Biochemist: Which surface does the nanobody cover on this RelE/StbE-family mRNA interferase toxin from candidate-phyla bacteria? Here are the starting sequences.

Target: MNKDQQKVDYSKTFDKQLRKSPLKIKIAFRRRLELFLQNSFHPILNNHPLSGKLAGYRSINITGDWRAIYSKANNTKGDTLIVFEMIGTHSQLYKN

Binder: EVQLQASGGGFVQPGGSLRLSCAASGSISNFRRVGWFRQAPGKEREFVSAIHVYGDEYSYYADSVKGRFTISRDNSKNTVYLQMNSLRAEDTATYYCAPRVLPPGDDEDDYWGQGTQVTVSS

Predicted structure:
Amino acid sequence: MNKDQQKVDYSKTFDKQLRKSPLKIKIAFRRRLELFLQNSFHPILNNHPLSGKLAGYRSINITGDWRAIYSKANNTKGDTLIVFEMIGTHSQLYKN
Amino acid sequence: EVQLQASGGGFVQPGGSLRLSCAASGSISNFRRVGWFRQAPGKEREFVSAIHVYGDEYSYYADSVKGRFTISRDNSKNTVYLQMNSLRAEDTATYYCAPRVLPPGDDEDDYWGQGTQVTVSS
């Protein structure tokens, strides 16, 4: 498929958090990522902007109360890069 | 290991411009991302802008600064810049740069260093 137009990268924080997460979450994230790349606004993702401390970032649902937080960045050519910043439960991501 | 140091702040009137610098103690090419953050007294630290390298250089901005601020990287000078134009009183804050994305979940206050003060006042 034509995936060259939307690149995905991961922060070091995201990698650490995913590595520490249960196997079920690793699998669920992969499945949600596949769906995201097909249609980033598929209803099951509940893709929405964040506010407050997280202003400038977006959230998608993974499974249960787990969320992945991401940002959209652009280069000077207009290409988009999706950067997954954090993954965790609602309480882990929004504490304080 | 490698530290980032913000500088270039100052006093400016509304509508004015400043350029902040974020210099790396090692090679800036070792940082795939550098973010700018700011904190005004009595307020929480907030995201301003970030640059992220993934083959090419990508950037993004908080809505409050889009169109006014530009982030860039100069490998030859080992520095990331934040060009701030059309400054407003609400841009007054201490500005920090860091090698990663901040809130939520970032409890490492010692990464922030001293920052650089920007004061926008008529």

Structural biologist: It covers a face of beta strands and neighbouring loops, with charged, polar and hydrophobic side chains. All the structures and binding changes here come from computation, with none from experiment. Numbering runs sequentially along each chain, without an antibody scheme.

Biochemist: Trial 1 takes the starting binder as the reference and changes His52 to Ser and Ser59 to Thr in CDR2, and Val101 to Ile in CDR3. What happens?

Structural biologist: His52 hydrogen-bonds to target Asp9 and touches Leu81 and Val83, Ser59 pairs backbones with target Asn74, and Val101 meets target Tyr57 and Glu85. Predicted binding is much weaker. No reliable pose emerges, and no single mutation can be blamed.

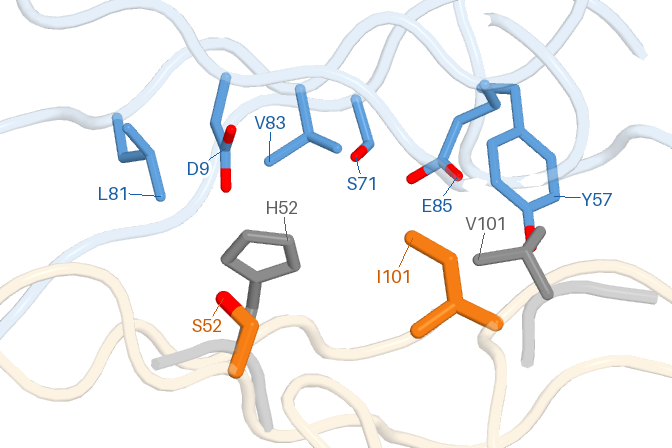
Val101 to Ile and His52 to Ser, overlaid on the reference pose near target Asp9, Tyr57 and Leu81, with old side chains gray, new ones orange and target residues blue. The close-ups each come from a single predicted structure, whose polar contacts are dashed; the text counts only contacts that most of the models share.

Biochemist: What about trial 2, with Arg33 to Ala, Tyr58 to Gln and Pro104 to Ile?

Structural biologist: Arg33, in CDR1, forms a salt bridge with target Glu85. Tyr58, in CDR2, lies against target Ala73, Asn74, Asn75 and Leu81, and Pro104, in CDR3, against target Met86. The combination is predicted to diminish binding sharply. The pose is uncertain, perhaps because a charge and an aromatic ring disappear together.

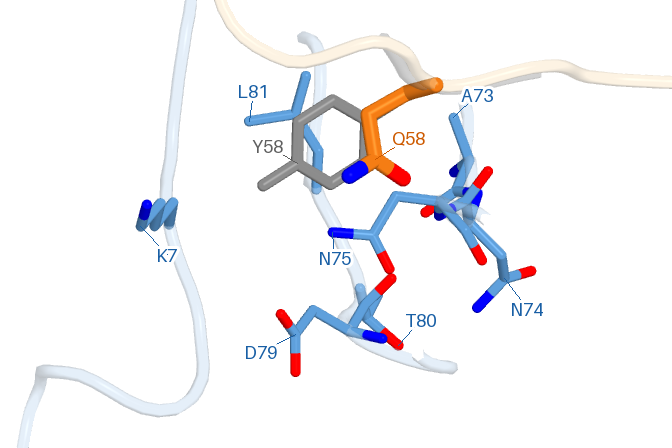
Tyr58 to Gln, overlaid on the reference pose near target Ala73, Asn74 and Leu81.

Biochemist: Trial 3 changes Leu102 to Ala, in CDR3.

Structural biologist: Leu102 only grazes target Tyr57. Predicted binding is essentially unchanged, so the reference stays. Alanine brushes Tyr57 and Glu85; in this pose there seems to be little packing to lose.

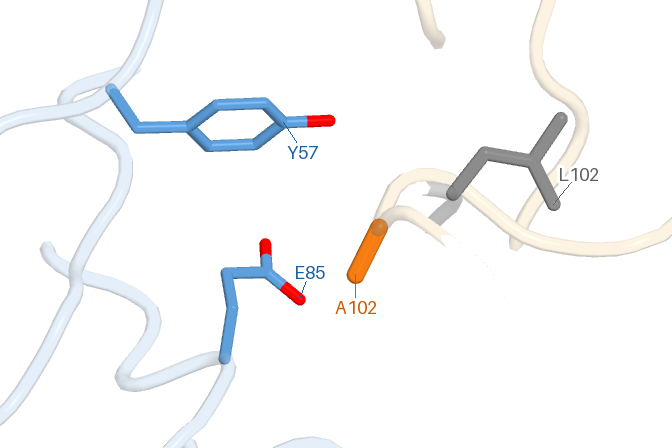
Leu102 to Ala beside target Tyr57 and Glu85.

Biochemist: And Arg33 to Lys, in trial 4?

Structural biologist: That replaces the partner of target Glu85, and predicted binding is weaker. Lysine merely skims target Tyr10, Ser11 and Val83. The salt bridge goes, as does the hydrogen bond from binder framework Tyr60 to Glu85. Arginine's longer reach and broad guanidinium group probably suit this site better.

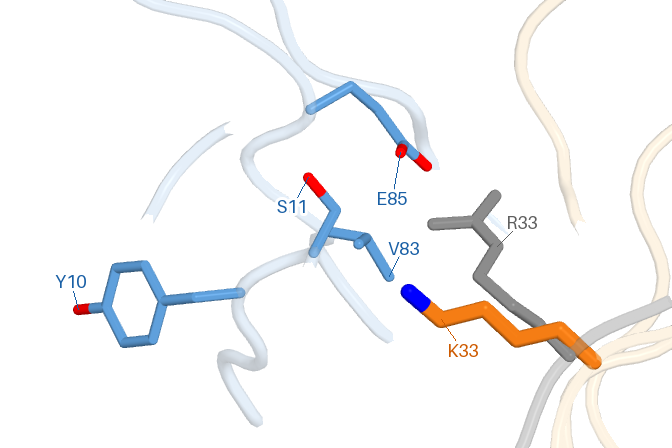
Arg33 to Lys among target Tyr10, Ser11, Val83 and Glu85.

Biochemist: Trial 5 combines Arg33 to Ile, Asp56 to Ser and Ser59 to Leu.

Structural biologist: Besides the Arg33 bridge and Ser59 backbone bond, this involves CDR2's Asp56, which hydrogen-bonds to target Asn75 and pairs with Lys77. The set is predicted to diminish binding. Ser56 still bonds to Asn75, but both salt bridges, the backbone pairing and Tyr60's bond to target Glu85 vanish. Any of these losses could contribute.

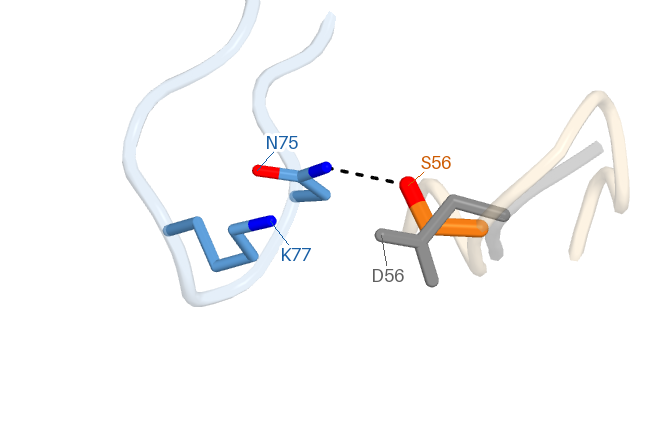
Asp56 to Ser near target Asn75 and Lys77.

Biochemist: What does Tyr58 to Asn do alone, in trial 6?

Structural biologist: It removes the ring lying across target Ala73 to Asn75 and Leu81. Predicted binding is far weaker, with no dependable placement of the binder. A short amide presumably cannot cover the surface that a flat ring does.

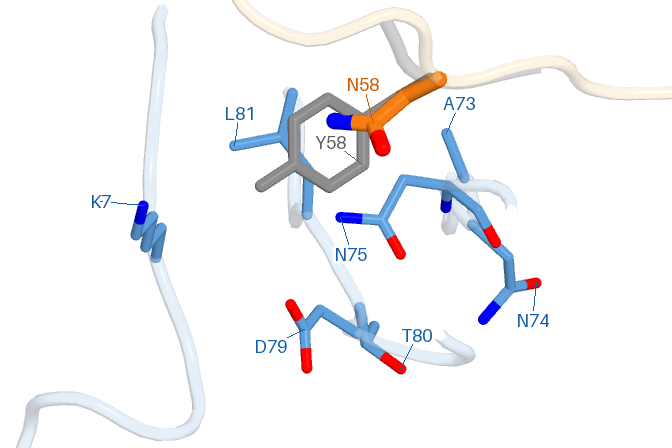
Tyr58 to Asn, overlaid on the reference pose near target Ala73, Asn75 and Leu81.

Biochemist: Trial 7 makes Tyr54 to Arg, Pro104 to Leu and Asp106 to Gly.

Structural biologist: Tyr54, in CDR2, touches target Lys7, Asp9 and Leu81 and hydrogen-bonds to the Val8 backbone. Pro104 meets target Met86, while Asp106, in CDR3, has no lasting partner. Predicted binding is stronger, and all three mutations enter the reference. Leu104 rests against target Lys53 and Leu54, while Arg54 and Gly106 make no persistent contact. Binder Arg32 gains a bond to the target's Tyr10 backbone, although His52 loses its hold. Leucine's hydrophobic packing may help, but its contribution is not isolated.

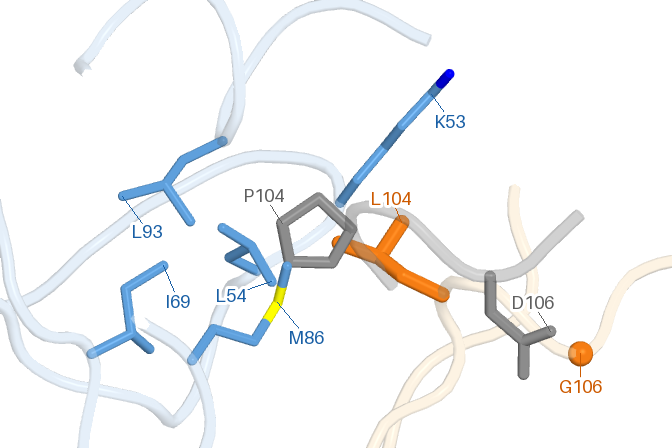
Pro104 to Leu and Asp106 to Gly, with target Lys53, Leu54 and Met86.

Biochemist: Trial 8 brings Tyr58 to Val, Ser59 to Asn and Leu102 to Ile.

Structural biologist: Tyr58 and Ser59 hold the stretch around target Asn74, and in this reference Leu102 nestles against target Tyr57, Glu85 and Met86. Predicted binding is much weaker, and the pose is unresolved. Losing the ring could suffice, though the other mutations may contribute.

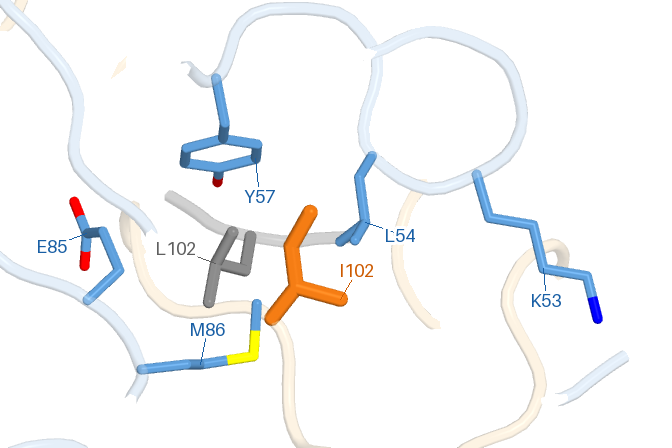
Leu102 to Ile near target Tyr57, Glu85 and Met86.

Biochemist: How about Glu57 to Tyr, Ser59 to Tyr and Val101 to Tyr, in trial 9?

Structural biologist: Binder Glu57, in CDR2, grazes target Asn74 to Thr76, and Ser59 bonds to Asn74. Val101 touches target Tyr57 and bonds to it through its own backbone. The tyrosines are predicted to diminish binding greatly. Yet both backbone bonds survive, Tyr59 spreads over target Asn74 to Thr76, and Tyr101 adds Ser71 and Glu85. Binder Tyr60 leaves target Val83, but the contacts hardly explain so large a drop.

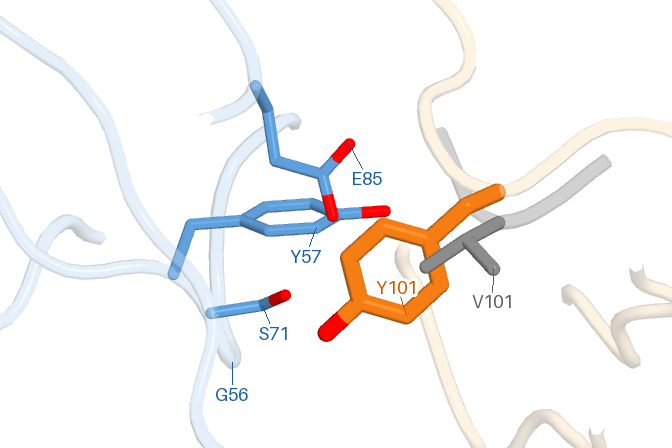
Val101 to Tyr near target Tyr57, Ser71 and Glu85.

Biochemist: Trial 10 is Leu102 to Gly.

Structural biologist: That strips the side chain from between target Tyr57, Glu85 and Met86, and predicted binding is weaker. Glycine only brushes the first two, and binder framework Glu44 leaves target Lys53. Alanine was tolerated in the earlier pose, so either leucine matters more now or glycine loosens the loop.

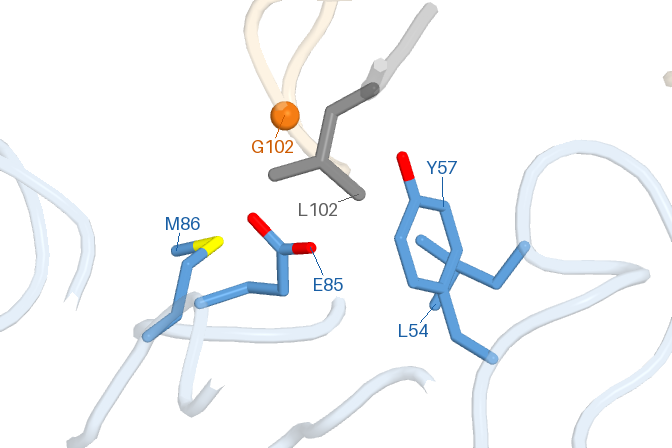
Leu102 to Gly near target Tyr57, Glu85 and Met86.

Biochemist: And trial 11, Arg33 to Met?

Structural biologist: Arg33 still pairs with target Glu85. With methionine, predicted binding is far weaker. The pose shifts, Met33 just grazes target Tyr57, and binder Arg32 abandons target Asp9 for Glu85. This suggests that the two arginines, each with its own acid, set the binder's position.

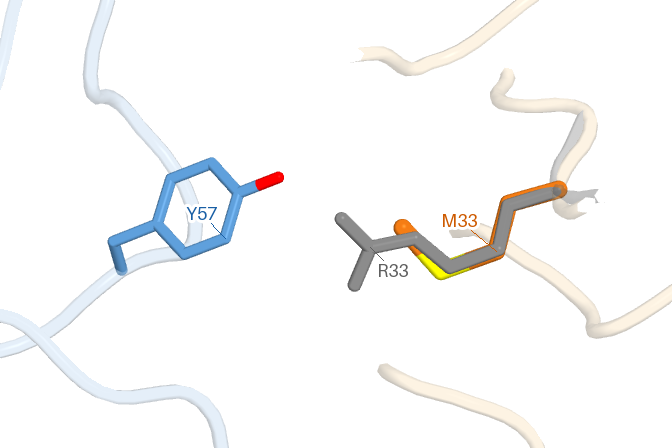
Arg33 to Met near target Tyr57, with the old binder overlaid on the new pose.

Biochemist: Trial 12 has Arg32 to Ala, Tyr58 to Arg and Leu104 to Tyr.

Structural biologist: Arg32, in CDR1, engages target Asp9 and the Tyr10 backbone. Tyr58 covers the patch around target Leu81, and Leu104 meets target Lys53 and Leu54. Together the mutations are predicted to diminish binding severely. Without a trustworthy pose, their effects cannot be separated.

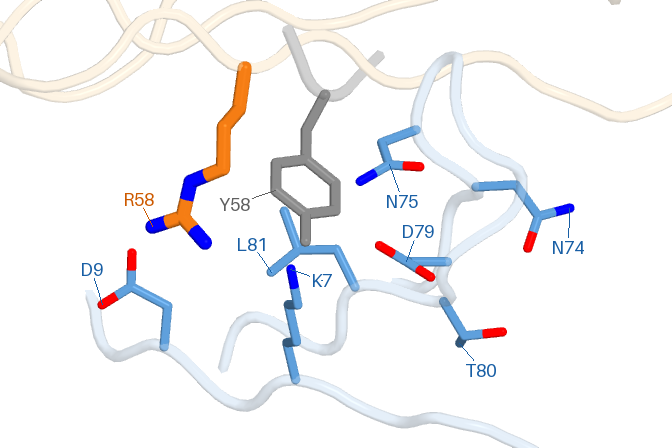
Tyr58 to Arg near target Asn74, Asn75 and Leu81.

Biochemist: What of Glu57 to Ser, Ser59 to Phe and Leu102 to Asn, in trial 13?

Structural biologist: Glu57 and Ser59 sit by target Asn74, and Leu102 against target Tyr57, Glu85 and Met86. Predicted binding is much weaker. Ser57 stays peripheral and Phe59 keeps the backbone bond while covering target Asn74 to Thr76, but Asn102 only skims target Thr13 and Met86. A polar amide may be a poor substitute for leucine's packing, though it is not tested alone.

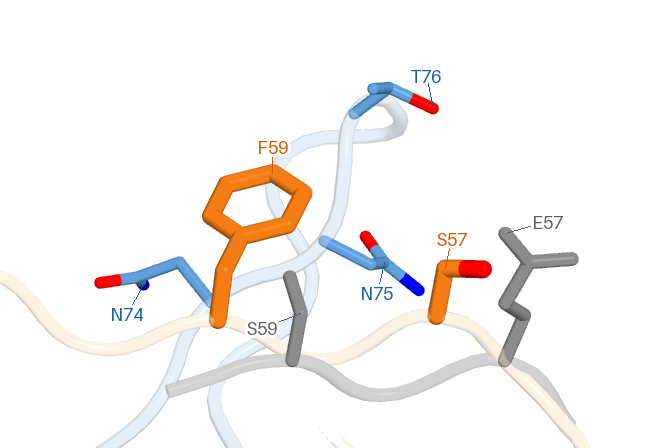
Ser59 to Phe and Glu57 to Ser beside target Asn74, Asn75 and Thr76.

Biochemist: Trial 14 changes Asp56 to Glu, Glu57 to Pro and Leu102 to Ala.

Structural biologist: Asp56 and Glu57 now both lie loosely by target Asn75, while Leu102 reaches target Tyr57, Glu85 and Met86. Predicted binding comes out weaker. Glu56 gains a hydrogen bond to Asn75, but Ala102 makes only glancing contact and binder Val101 loses its packing against target Tyr57. Reduced CDR3 packing could be responsible, as could proline constraining CDR2.

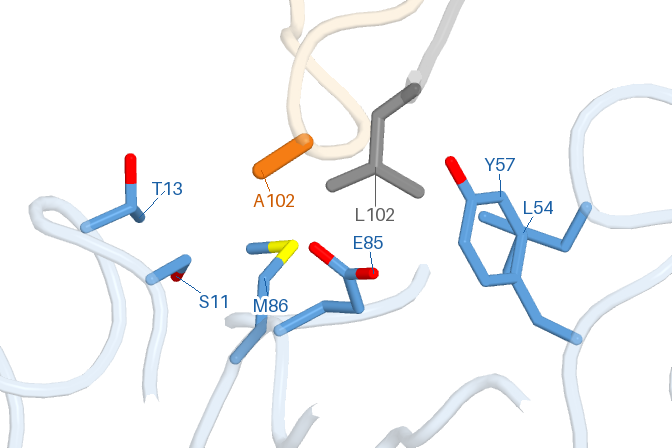
Leu102 to Ala near target Leu54, Tyr57, Glu85 and Met86.

Biochemist: Trial 15 makes Glu57 to Gly, Tyr58 to Asn and Ser59 to Gly.

Structural biologist: This segment runs along target Ala73 to Thr76, with Tyr58 also reaching Leu81. The mutations are predicted to diminish binding drastically, leaving no credible pose. That matches Asn58 alone, and the glycines may add unhelpful flexibility.

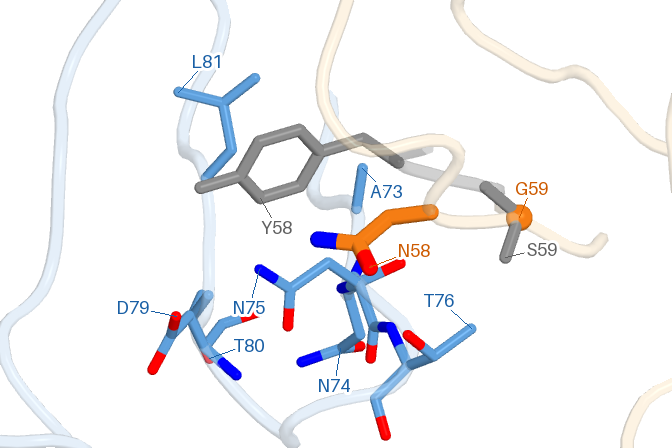
Tyr58 to Asn and Ser59 to Gly, overlaid on the reference pose near target Asn74, Asn75 and Leu81.

Biochemist: What does His52 to Phe do in trial 16?

Structural biologist: In this reference His52 makes only faint contact with target Leu81. The mutation is predicted to boost binding and joins the reference. Phe52 sits against Leu81, and binder Tyr58 extends to target Asp79 and Thr80, although Tyr60 loses some contacts. With histidine's bond to target Asp9 already gone, a nonpolar ring probably suits this hydrophobic spot better.

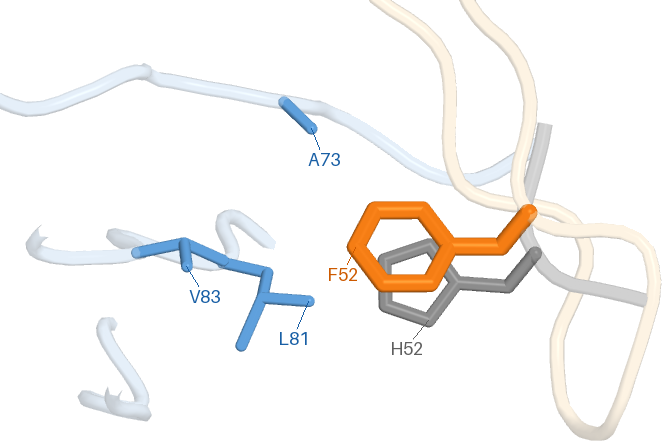
His52 to Phe beside target Ala73, Leu81 and Val83.

Biochemist: Trial 17 combines Arg32 to Lys, Phe52 to Trp and Leu102 to Thr.

Structural biologist: Arg32 pairs with target Asp9, Phe52 meets target Leu81, and Leu102 touches target Tyr57 and Met86. Predicted binding is weaker. Trp52 covers more, adding target Ala73 and Val83, but Lys32 finds no stable partner and Thr102 only brushes target Thr13 and Tyr57. Those losses may outweigh the larger ring, whose own effect is unknown.

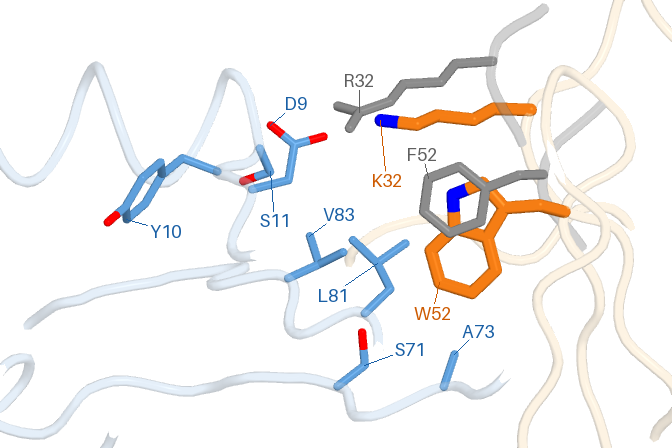
Phe52 to Trp and Arg32 to Lys near target Asp9, Ala73, Leu81 and Val83.

Biochemist: And trial 18, Arg33 to Lys in this reference?

Structural biologist: Arg33 again starts out paired with target Glu85, and the swap is predicted to diminish binding. This time lysine keeps the bridge and hydrogen-bonds to target Ser71, but binder framework residues Phe47 and Tyr60 lose target Tyr57. Charge alone seems insufficient; arginine's shape may also support the surrounding contacts.

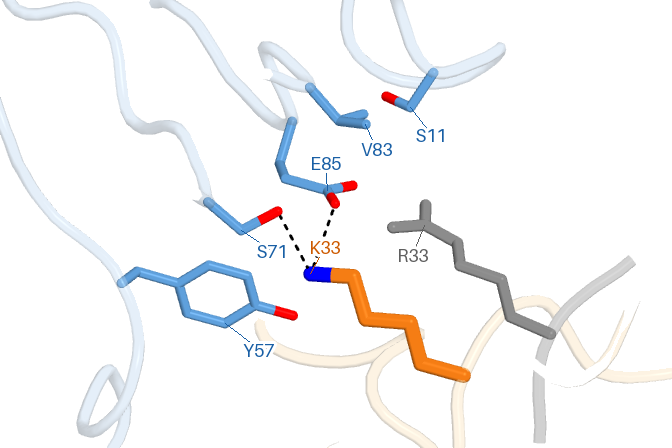
Arg33 to Lys near target Tyr57, Ser71 and Glu85.

Biochemist: Which design is best overall?

Structural biologist: The one from trial 16, carrying His52 to Phe, Tyr54 to Arg, Pro104 to Leu and Asp106 to Gly. Its predicted binding is far stronger than the start's, and its interface is modelled with confidence.

Final binder: EVQLQASGGGFVQPGGSLRLSCAASGSISNFRRVGWFRQAPGKEREFVSAIFVRGDEYSYYADSVKGRFTISRDNSKNTVYLQMNSLRAEDTATYYCAPRVLPLGGDEDDYWGQGTQVTVSS

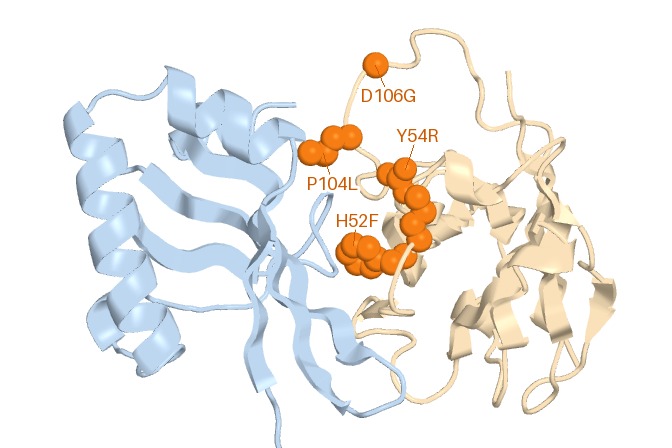
The final complex, with the target pale blue, the binder pale orange and side chains that differ from the start as orange spheres.

Biochemist: So what does this target want from a binder?

Structural biologist: The predictions favor arginines at binder positions 32 and 33, facing target Asp9 and Glu85, with the clearest evidence for Arg33. They favor Tyr58 across the Ala73 to Asn75 stretch and nonpolar Phe52 against target Leu81, with Ser59 pairing backbones with target Asn74. In CDR3, the favored design places Leu102 against target Tyr57 and Met86 and Leu104 against target Leu54, while binder Phe47, Tyr60 and the Val101 backbone also engage Tyr57.

The predictions disfavor replacing Arg33, even with lysine, giving up the ring at 58, or cutting 102 down to glycine. Extra contacts are no guarantee either: the variants with aromatics at 59 add some, yet have much weaker predicted binding, although other mutations accompany them.